# Tuning an antibody Fv against a DUF1508 protein

The target is a DUF1508 domain-containing protein from Alphaproteobacteria.

Target sequence: MNNITLAGPSLKINDPALRTGHISSPRRAIYMFEILRANAGGYFWRLKGANGETLCHSEVYTSKQSAQTGVDTAKRVAPLAQVHDRT

Starting Fv, numbered sequentially along each chain: VH: QVQLVQSGAEVKKPGSSVKVSCKASGYTFTKGFMNWVRQAPGQGLEYLGIIDPKKGDTNYNEKFKGRVTITADKSTSTAYMELSSLRSEDTAVYYCARNKLISGISTDAMDVWGQGTMVTVSS VL: DVVMTQSPLSLPVTLGQPASISCRSSQSLVNYDGENALYWFQQRPGQSPRRLIYQASNRASGVPDRFSGSGSGTDFTLKISRVEAEDVGVYYCMQALHDPDTFGQGTKLEIK

In silico complex, binder last:
């Protein structure tokens, strides 16, 4: 694993708050990876949940491409990963 | 104490290459990034690029891409910068400078600098 | 590339008087956390650069408290409350938010 912490599985983009008749301009809840520039140089990614909370984030990379590669890896391996409780 | 010690001055001919070393001590080498910056005589500072010594990943200023190669040797805690196809305008002092990695996604840019290496390119 | 513009480029100052150096960036330096990726360096004659200020306003370890940084977004200032003889040198701002890292032209501080 590329030193990332993954919080959860892929989720469908289907937020009940998007139903017609209750909100004139509802926001769609979506799950996304964000690639961001760290303040002292470098790049990292984070995974946002439906409520905009950060579920996990990466270490810092030297390039945007390395961060993108990390996102791609996380997306591919997370559904396959087992949980080991080492407490 | 954190220290970055660079190799000695070099005199080179146009068209050749130079490789400058930067030996780190006083911290875990893989827990920091290493930048390279140069300064032509009487001029300002110019960024060349950065390496992550743990992973070997680099990121170069596009101005120098194709001529600059940055490497790191974890076993000797030493970073290297090689500049090829030298021209007279490459005459400068070359500095290494550390980005300290802080926990999580926080970093601390260029908190320690090497003493500089003068590279003179002349025929 | 983000252009960093310093003013003034030459700054003669009387010992004991305040000094102020402006740095303006062509793009905002505010990151995702609201922090400014703006740094100040001092280069004394014949020496390598030394970091004075990180993230716009935080004084680096060992830097005298007569140095202070302020500003946000695109406009930043380095202040020296009372200039001392050891403060002679060139001062650079640097941004580290937009690739590649870029420096201002430098401000040469001299005692007049």
């Amino acid at each position: 694993m590329n030193n990332i912490t993954l919080a959860g599985p892929s989720l469908k983009i289907n937020d009940p708050a998007l139903r017609t008749g209750h909100i004139s301009s509802p926001r769609r809840a979506i799950y996304m990876f964000e690639i961001l520039r760290a303040n002292a140089g470098g790049y990292f990614w984070r995974l946002k949940g439906a409520n905009g909370e950060t579920l996990c984030h990466s270490e810092v990379y030297t390039s945007k491409q390395s961060a993108q590669t990390g996102v791609d890896t996380a997306k591919r391996v997370a559904p396959l990963a087992q949980v080991h409780d080492r407490t | 104490q954190v220290q970055l010690v660079q190799s000695g001055a070099e005199v080179k001919k146009p068209g050749s290459s130079v490789k400058v070393s930067c030996k780190a001590s006083g911290y875990t080498f893989t827990k920091g990034f290493m930048n390279w910056v140069r300064q032509a005589p009487g001029q300002g500072l110019e960024y060349l690029g950065i390496i992550d010594p743990k992973k070997g990943d680099t990121n170069y200023n596009e101005k120098f891409k194709g001529r600059v190669t940055i490497t790191a040797d974890k076993s000797t805690s030493t970073a290297y910068m090689e500049l090829s196809s030298l021209r007279s305008e490459d005459t400068a002092v070359y500095y290494c400078a550390r980005n300290k990695l802080i926990s999580g996604i926080s970093t601390d840019a260029m908190d320690v600098w090497g003493q500089g290496t003068m590279v003179t390119v002349s025929s | 590339d983000v252009v960093m513009t310093q003013s003034p480029l030459s700054l003669p100052v009387t010992l004991g008087q305040p000094a102020s150096i402006s740095c303006r960036s062509s793009q905002s330096l505010v990151n995702y956390d609201g922090e400014n990726a703006l740094y100040w360096f001092q280069q004394r004659p014949g020496q390598s650069p030394r970091r004075l200020i990180y993230q716009a306003s935080n004084r680096a370890s060992g830097v005298p408290d007569r140095f202070s940084g302020s500003g946000s977004g695109t406009d930043f200032t380095l202040k020296i409350s009372r200039v001392e003889a050891e403060d002679v040198g060139v001062y650079y701002c640097m941004q580290a938010l937009h690739d590649p890292d870029t420096f201002g032209q430098g401000t040469k501080l001299e005692i007049k």

The structures and binding changes described here are a computational model's predictions, not laboratory observations.

## 1. Heavy K54R/K55M

Would the heavy K54R/K55M candidate bind the target more weakly than the starting design, or more strongly?

Prediction: More weakly, most likely.

In CDR-H2, heavy Lys55 forms a salt bridge with target Glu59, which heavy Lys54 only grazes. Arginine keeps the charge at 54, but neutral methionine cannot replace the bridge at 55. That is a plausible cost, though the candidate has no reliable modelled pose. The starting design remains the running best.

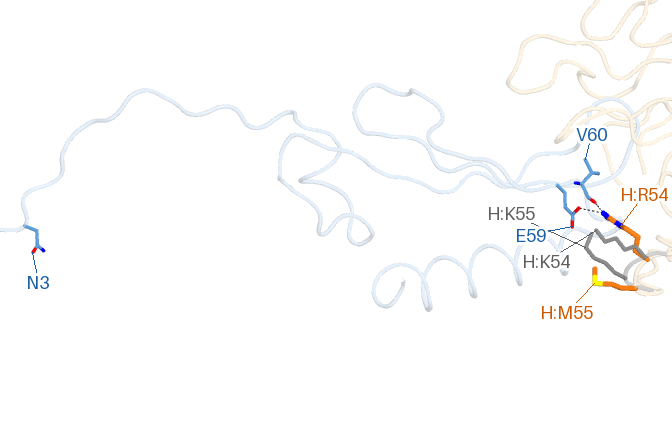
Heavy K54R/K55M near target Asn3, Glu59 and Val60, with old side chains in gray, new ones in orange and target residues in blue. Here and below, any dashes link polar atoms that lie close in one sampled model; the text counts only contacts that most of the models share.

## 2. Heavy D52S/D57Y

Does heavy D52S/D57Y leave the target bound more firmly than the running best does?

Prediction: No, less firmly.

Heavy Asp57 starts out hydrogen-bonded to Ser66 on the target's helix, while heavy Asp52 brushes target Thr62. The mutations remove two negative charges and put a bulky ring where a short polar group sat. Tyrosine may fit poorly there, but the new contacts cannot be modelled with confidence.

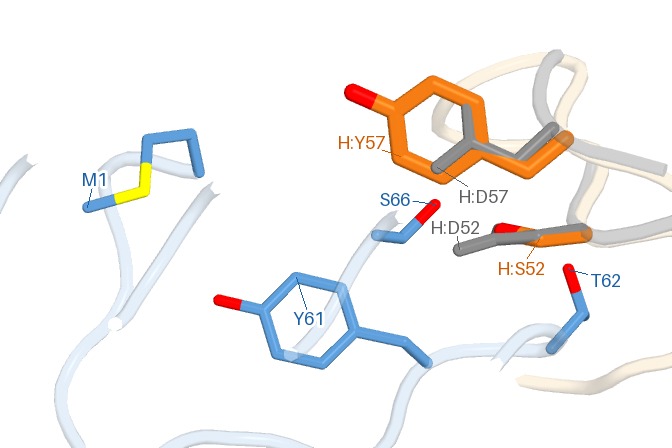
Heavy D52S/D57Y beside target Tyr61, Thr62 and Ser66.

## 3. Light Y32N/D99T

Does light Y32N/D99T tend to improve binding or spoil it?

Prediction: It tends to spoil it.

Light Tyr32 rests against target Leu36 and Phe44, and light Asp99 hydrogen-bonds to target Tyr43. Asparagine offers much less surface to that hydrophobic patch, and threonine lacks aspartate's carboxylate. Either loss could matter, and the candidate's pose is too uncertain to say more.

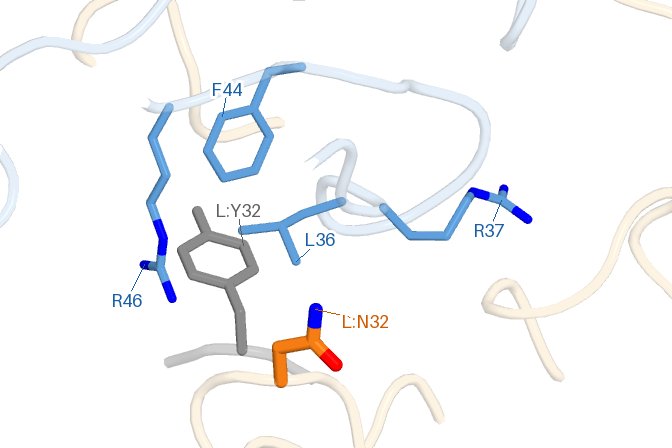
Light Y32N with target Leu36, Arg37, Phe44 and Arg46.

## 4. Heavy N59D and light L97F

Would heavy N59D with light L97F make binding weaker or stronger than in the running best?

Prediction: Weaker, most likely.

Heavy Asn59 hydrogen-bonds to the backbone of target Thr62 and lies against Thr62 and Ser63. Light Leu97 leans on target Arg37 and bonds to it through its own backbone. Aspartate lacks asparagine's hydrogen-bond donor, and phenylalanine may crowd the arginine. Without a dependable pose, both explanations are conjecture.

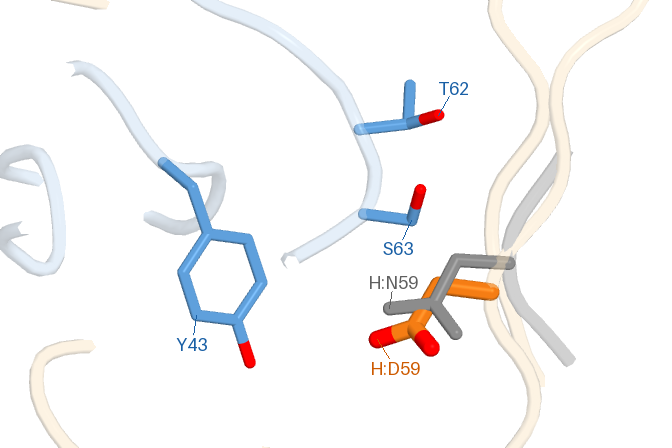
Heavy N59D near target Tyr43, Thr62 and Ser63.

## 5. Heavy A109F and light H98W

Is the target held more firmly with heavy A109F and light H98W?

Prediction: No, about as firmly.

Heavy Phe109 sits against target Ala40 as the alanine did, and light Trp98, like the histidine, hardly reaches target Arg37. The bigger rings find no new partners. Elsewhere, gains and losses may cancel: heavy Thr58 picks up a backbone hydrogen bond to target Thr62, for example, while light Asp99 loses its bond to target Tyr43. Neither mutation is kept.

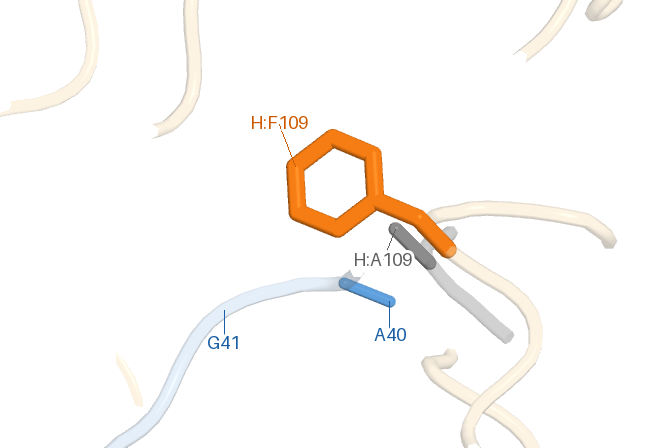
Heavy A109F beside target Ala40 and Gly41.

## 6. Heavy F33A/D57F

Is heavy F33A/D57F likely to help binding or hurt it?

Prediction: It is likely to hurt it.

Heavy Phe33, in CDR-H1, covers target Val60, Tyr61 and Thr62, a stretch that alanine's methyl group is too small to span. Phenylalanine at heavy 57 also cannot make aspartate's hydrogen bond to target Ser66. No trustworthy pose emerges, but the added ring apparently fails to make up for what is removed.

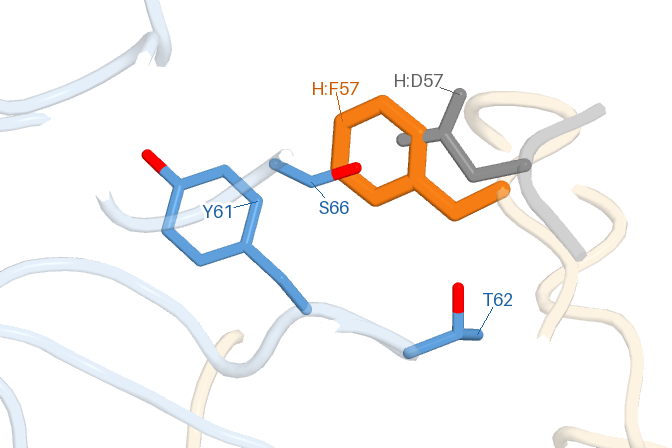
Heavy D57F, laid onto the earlier design's pose, near target Tyr61, Thr62 and Ser66.

## 7. Light N31Y/D99Q

Would light N31Y/D99Q bind more weakly than the running best, or more strongly?

Prediction: More weakly, most likely.

Light Asn31 nestles against target Asn39, where tyrosine may be too large. Glutamine at light 99 is longer than aspartate and uncharged, which could disturb the hydrogen bond to target Tyr43. These readings rest on the old contacts alone, since the candidate cannot be placed reliably.

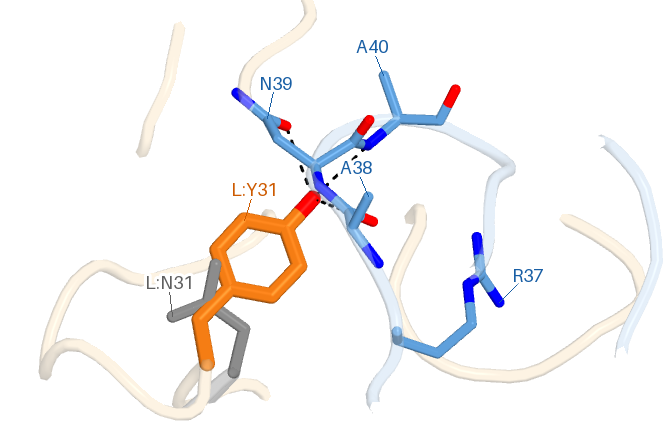
Light N31Y alongside target Arg37, Ala38, Asn39 and Ala40.

## 8. Heavy N99D and light A96T

Do heavy N99D and light A96T leave the target bound more firmly?

Prediction: Yes, more firmly.

Light Ala96 made a backbone-to-backbone hydrogen bond with target Gly41. Threonine instead bonds to target Arg37 through its backbone, offers its hydroxyl to the backbone of target Asn39 and presses against Ala40. Nearby, light Asn31 gains a bond to the backbone of target Arg37, and light Asp33 replaces light Glu35 as a partner for target Asn39.

On the heavy chain, both position 99 and Thr107 lose hydrogen bonds to the backbone of target Ala40. The light-chain gains may outweigh those losses, though neither mutation is tested alone. Both enter the new running best.

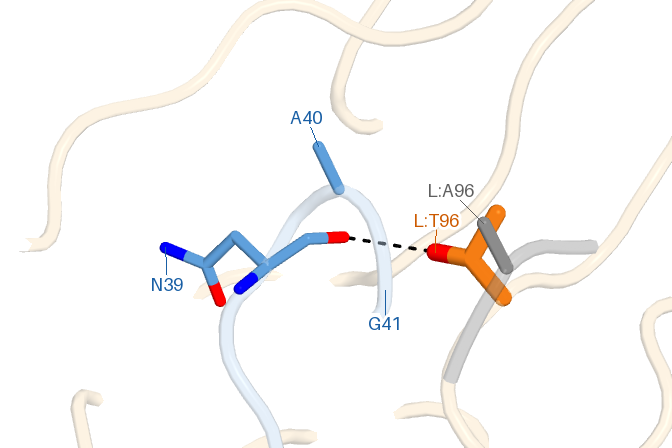
Light A96T with target Asn39, Ala40 and Gly41.

## 9. Heavy D52T and light L97E

Does pairing heavy D52T with light L97E tend to improve binding or spoil it?

Prediction: It tends to spoil it badly.

Heavy Asp52 only skims target Thr62, while light Leu97 lies against target Arg37. A glutamate beside an arginine sounds attractive, but light Asp99 and Asp101 already make this loop acidic, and another negative charge may be unwelcome. With no reliable pose, the contacts cannot explain the size of the drop.

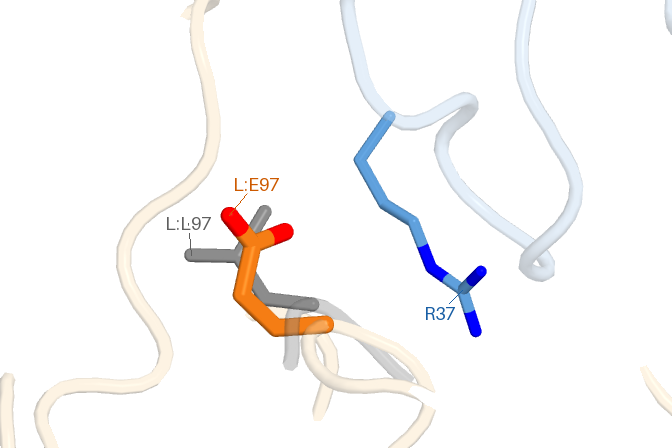
Light L97E next to target Arg37.

## 10. Light L97K/D101E

Would light L97K/D101E make binding weaker or stronger than in the running best?

Prediction: Far stronger, most likely.

Light Lys97 exchanges leucine's packing against target Arg37 for a backbone hydrogen bond to it. Light Glu101 keeps aspartate's salt bridge to the same arginine, with one more carbon of reach. Elsewhere, heavy Thr58 gains a backbone bond to target Thr62, heavy Thr107 recovers its bond to target Ala40, and light Asp99 settles against target Tyr43.

Perhaps the longer bridge lets both chains seat better, while lysine tempers the loop's negative charge. Both mutations are carried forward.

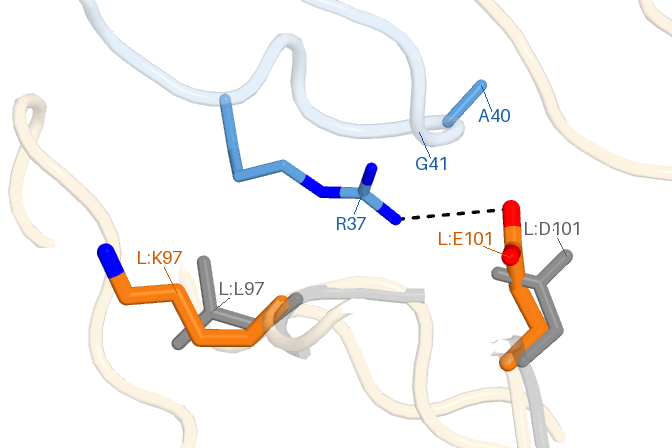
Light L97K/D101E near target Arg37, Ala40 and Gly41.

## 11. Heavy I105Y and light E101D

Do heavy I105Y and light E101D give a firmer hold than the running best has?

Prediction: No, a looser one.

Heavy Ile105, in CDR-H3, fits against target Phe44, His57 and Val60. Tyrosine keeps the first two but loses the valine. Light Asp101 still bridges to target Arg37, yet light Asp99 no longer rests against target Tyr43. A flat ring may suit the patch less well than branched isoleucine, or the shorter acid may be responsible.

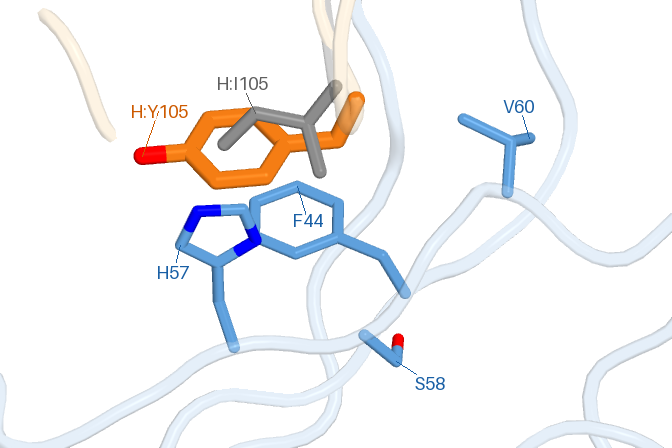
Heavy I105Y with target Phe44, His57, Ser58 and Val60.

## 12. Heavy D52F/N59E

Is heavy D52F/N59E likely to improve binding or spoil it?

Prediction: It is likely to spoil it severely.

Heavy Glu59 still touches target Thr62 but loses asparagine's hydrogen bond to that backbone and its contact with target Ser63. Heavy Phe52, like the aspartate, makes only glancing contacts. Light Asp99 also loses a salt bridge to target Arg37 and its packing against target Tyr43. A new bridge from heavy Lys54 to target Glu59 seems insufficient compensation.

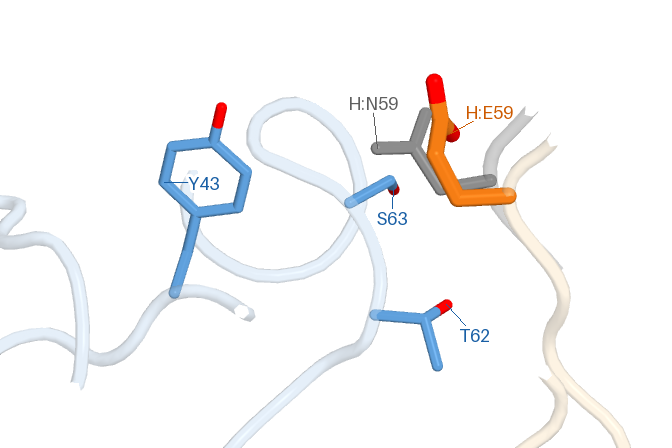
Heavy N59E beside target Tyr43, Thr62 and Ser63.

## 13. Heavy D108S and light Y39F

Would a candidate with heavy D108S and light Y39F bind more weakly or more strongly?

Prediction: Probably neither; it roughly equals the running best.

Heavy Asp108 scarcely meets target Ala40, and serine makes no lasting contact. Light Phe39 gives up tyrosine's hydrogen bond to the backbone of target Asn39 but packs against target Ala40. Other contacts shift too: heavy Asp57 gains bonds to target Thr62 and Ser66, while heavy Thr58 and Thr107 lose their bonds to the target. The exchanges appear to balance, and neither mutation is kept.

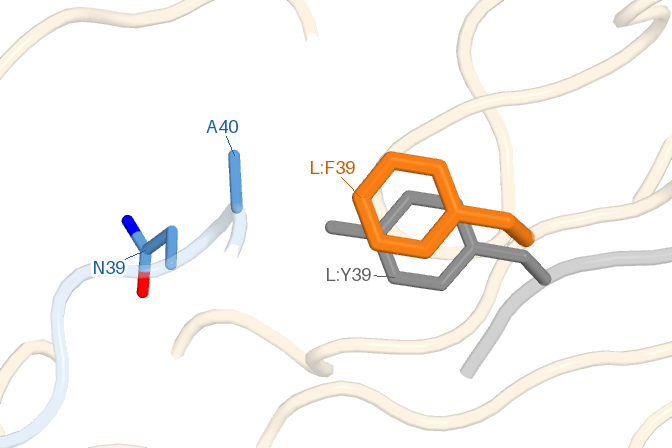
Light Y39F near target Asn39 and Ala40.

## 14. Heavy D99N and light A37S

Is the target bound more firmly with heavy D99N and light A37S?

Prediction: Yes, more firmly.

Heavy Asp99 only brushes target Ala40, and returning to asparagine restores the hydrogen bond to its backbone. Light Ala37 hardly reaches target Asn39, whereas serine bonds to that residue's backbone. Each mutation supplies a hydrogen-bond donor with little change in size, which plausibly suits this target loop. Both join the running best.

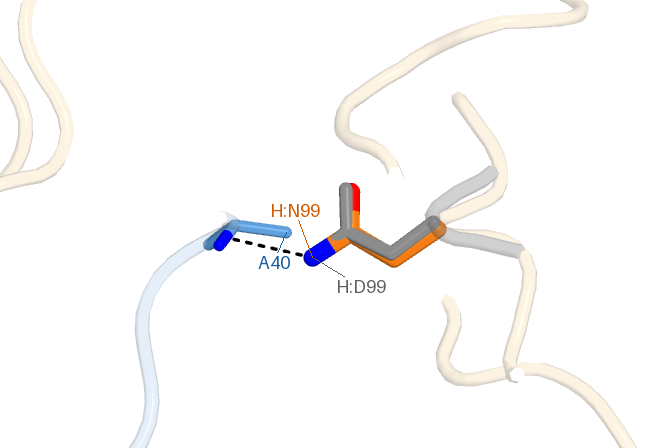
Heavy D99N next to target Ala40.

## 15. Heavy K100E/T107S

Does heavy K100E/T107S tend to improve binding or spoil it?

Prediction: It seems to do neither.

Heavy position 100 has no persistent target contact as lysine or glutamate, which may be why the charge reversal is tolerated. Heavy Ser107 only grazes target Ala40, losing threonine's hydrogen bond to that backbone at little apparent cost. The running best is unchanged.

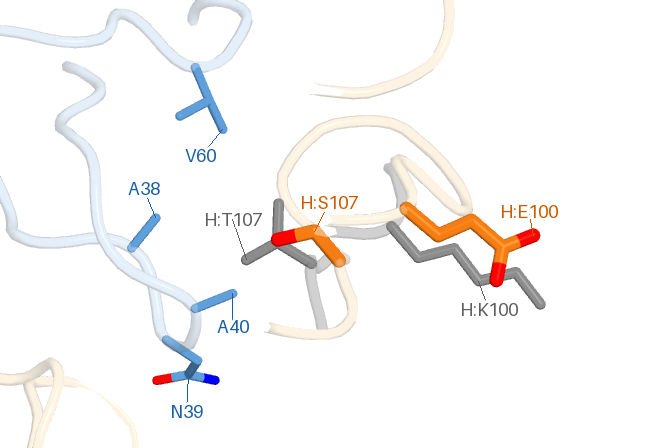
Heavy K100E/T107S with target Ala38, Asn39, Ala40 and Val60.

## The overall best

Candidate 14 ranks highest, with a confidently modelled interface and far better predicted binding than the start. It carries light A37S/A96T/L97K/D101E, and its heavy chain is back to the starting sequence.

Final sequence: VH: QVQLVQSGAEVKKPGSSVKVSCKASGYTFTKGFMNWVRQAPGQGLEYLGIIDPKKGDTNYNEKFKGRVTITADKSTSTAYMELSSLRSEDTAVYYCARNKLISGISTDAMDVWGQGTMVTVSS VL: DVVMTQSPLSLPVTLGQPASISCRSSQSLVNYDGENSLYWFQQRPGQSPRRLIYQASNRASGVPDRFSGSGSGTDFTLKISRVEAEDVGVYYCMQTKHDPETFGQGTKLEIK

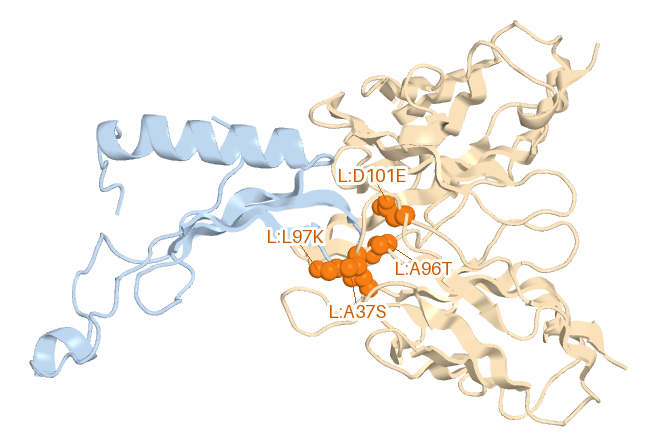
The whole final complex, with the target in pale blue, the binder in pale orange and side chains that differ from the start as orange spheres.

## What this target wants from a binder

The predictions favor compact polar side chains around the target's Asn39 and Ala40 loop. Light Ser37, light Thr96 and heavy Asn99 hydrogen-bond to its backbone, while light Asn31 and Asp33 also engage target Asn39. At target Arg37, they favor salt bridges from light Asp99 and Glu101, with lysine nearby at light 97, although that lysine is not among the final design's clear contacts.

The favored packing comes from aromatic rings at light 32, against target Leu36 and Phe44, and heavy 33, against target Val60 and Thr62. A branched hydrophobic residue at heavy 105 spans target Phe44, His57 and Val60. An amide at heavy 59 holds the backbone of target Thr62.

Because the mutations come in pairs, warnings about single positions are tentative. The predictions lean against acids at heavy 59 or light 97, removing the rings at heavy 33 or light 32, replacing heavy Asp52 or light Asp99, and adding rings at heavy 57, heavy 105, light 31 or light 97. Overall, they favor keeping the existing hydrophobic contacts and refining the hydrogen bonds and salt bridges around them.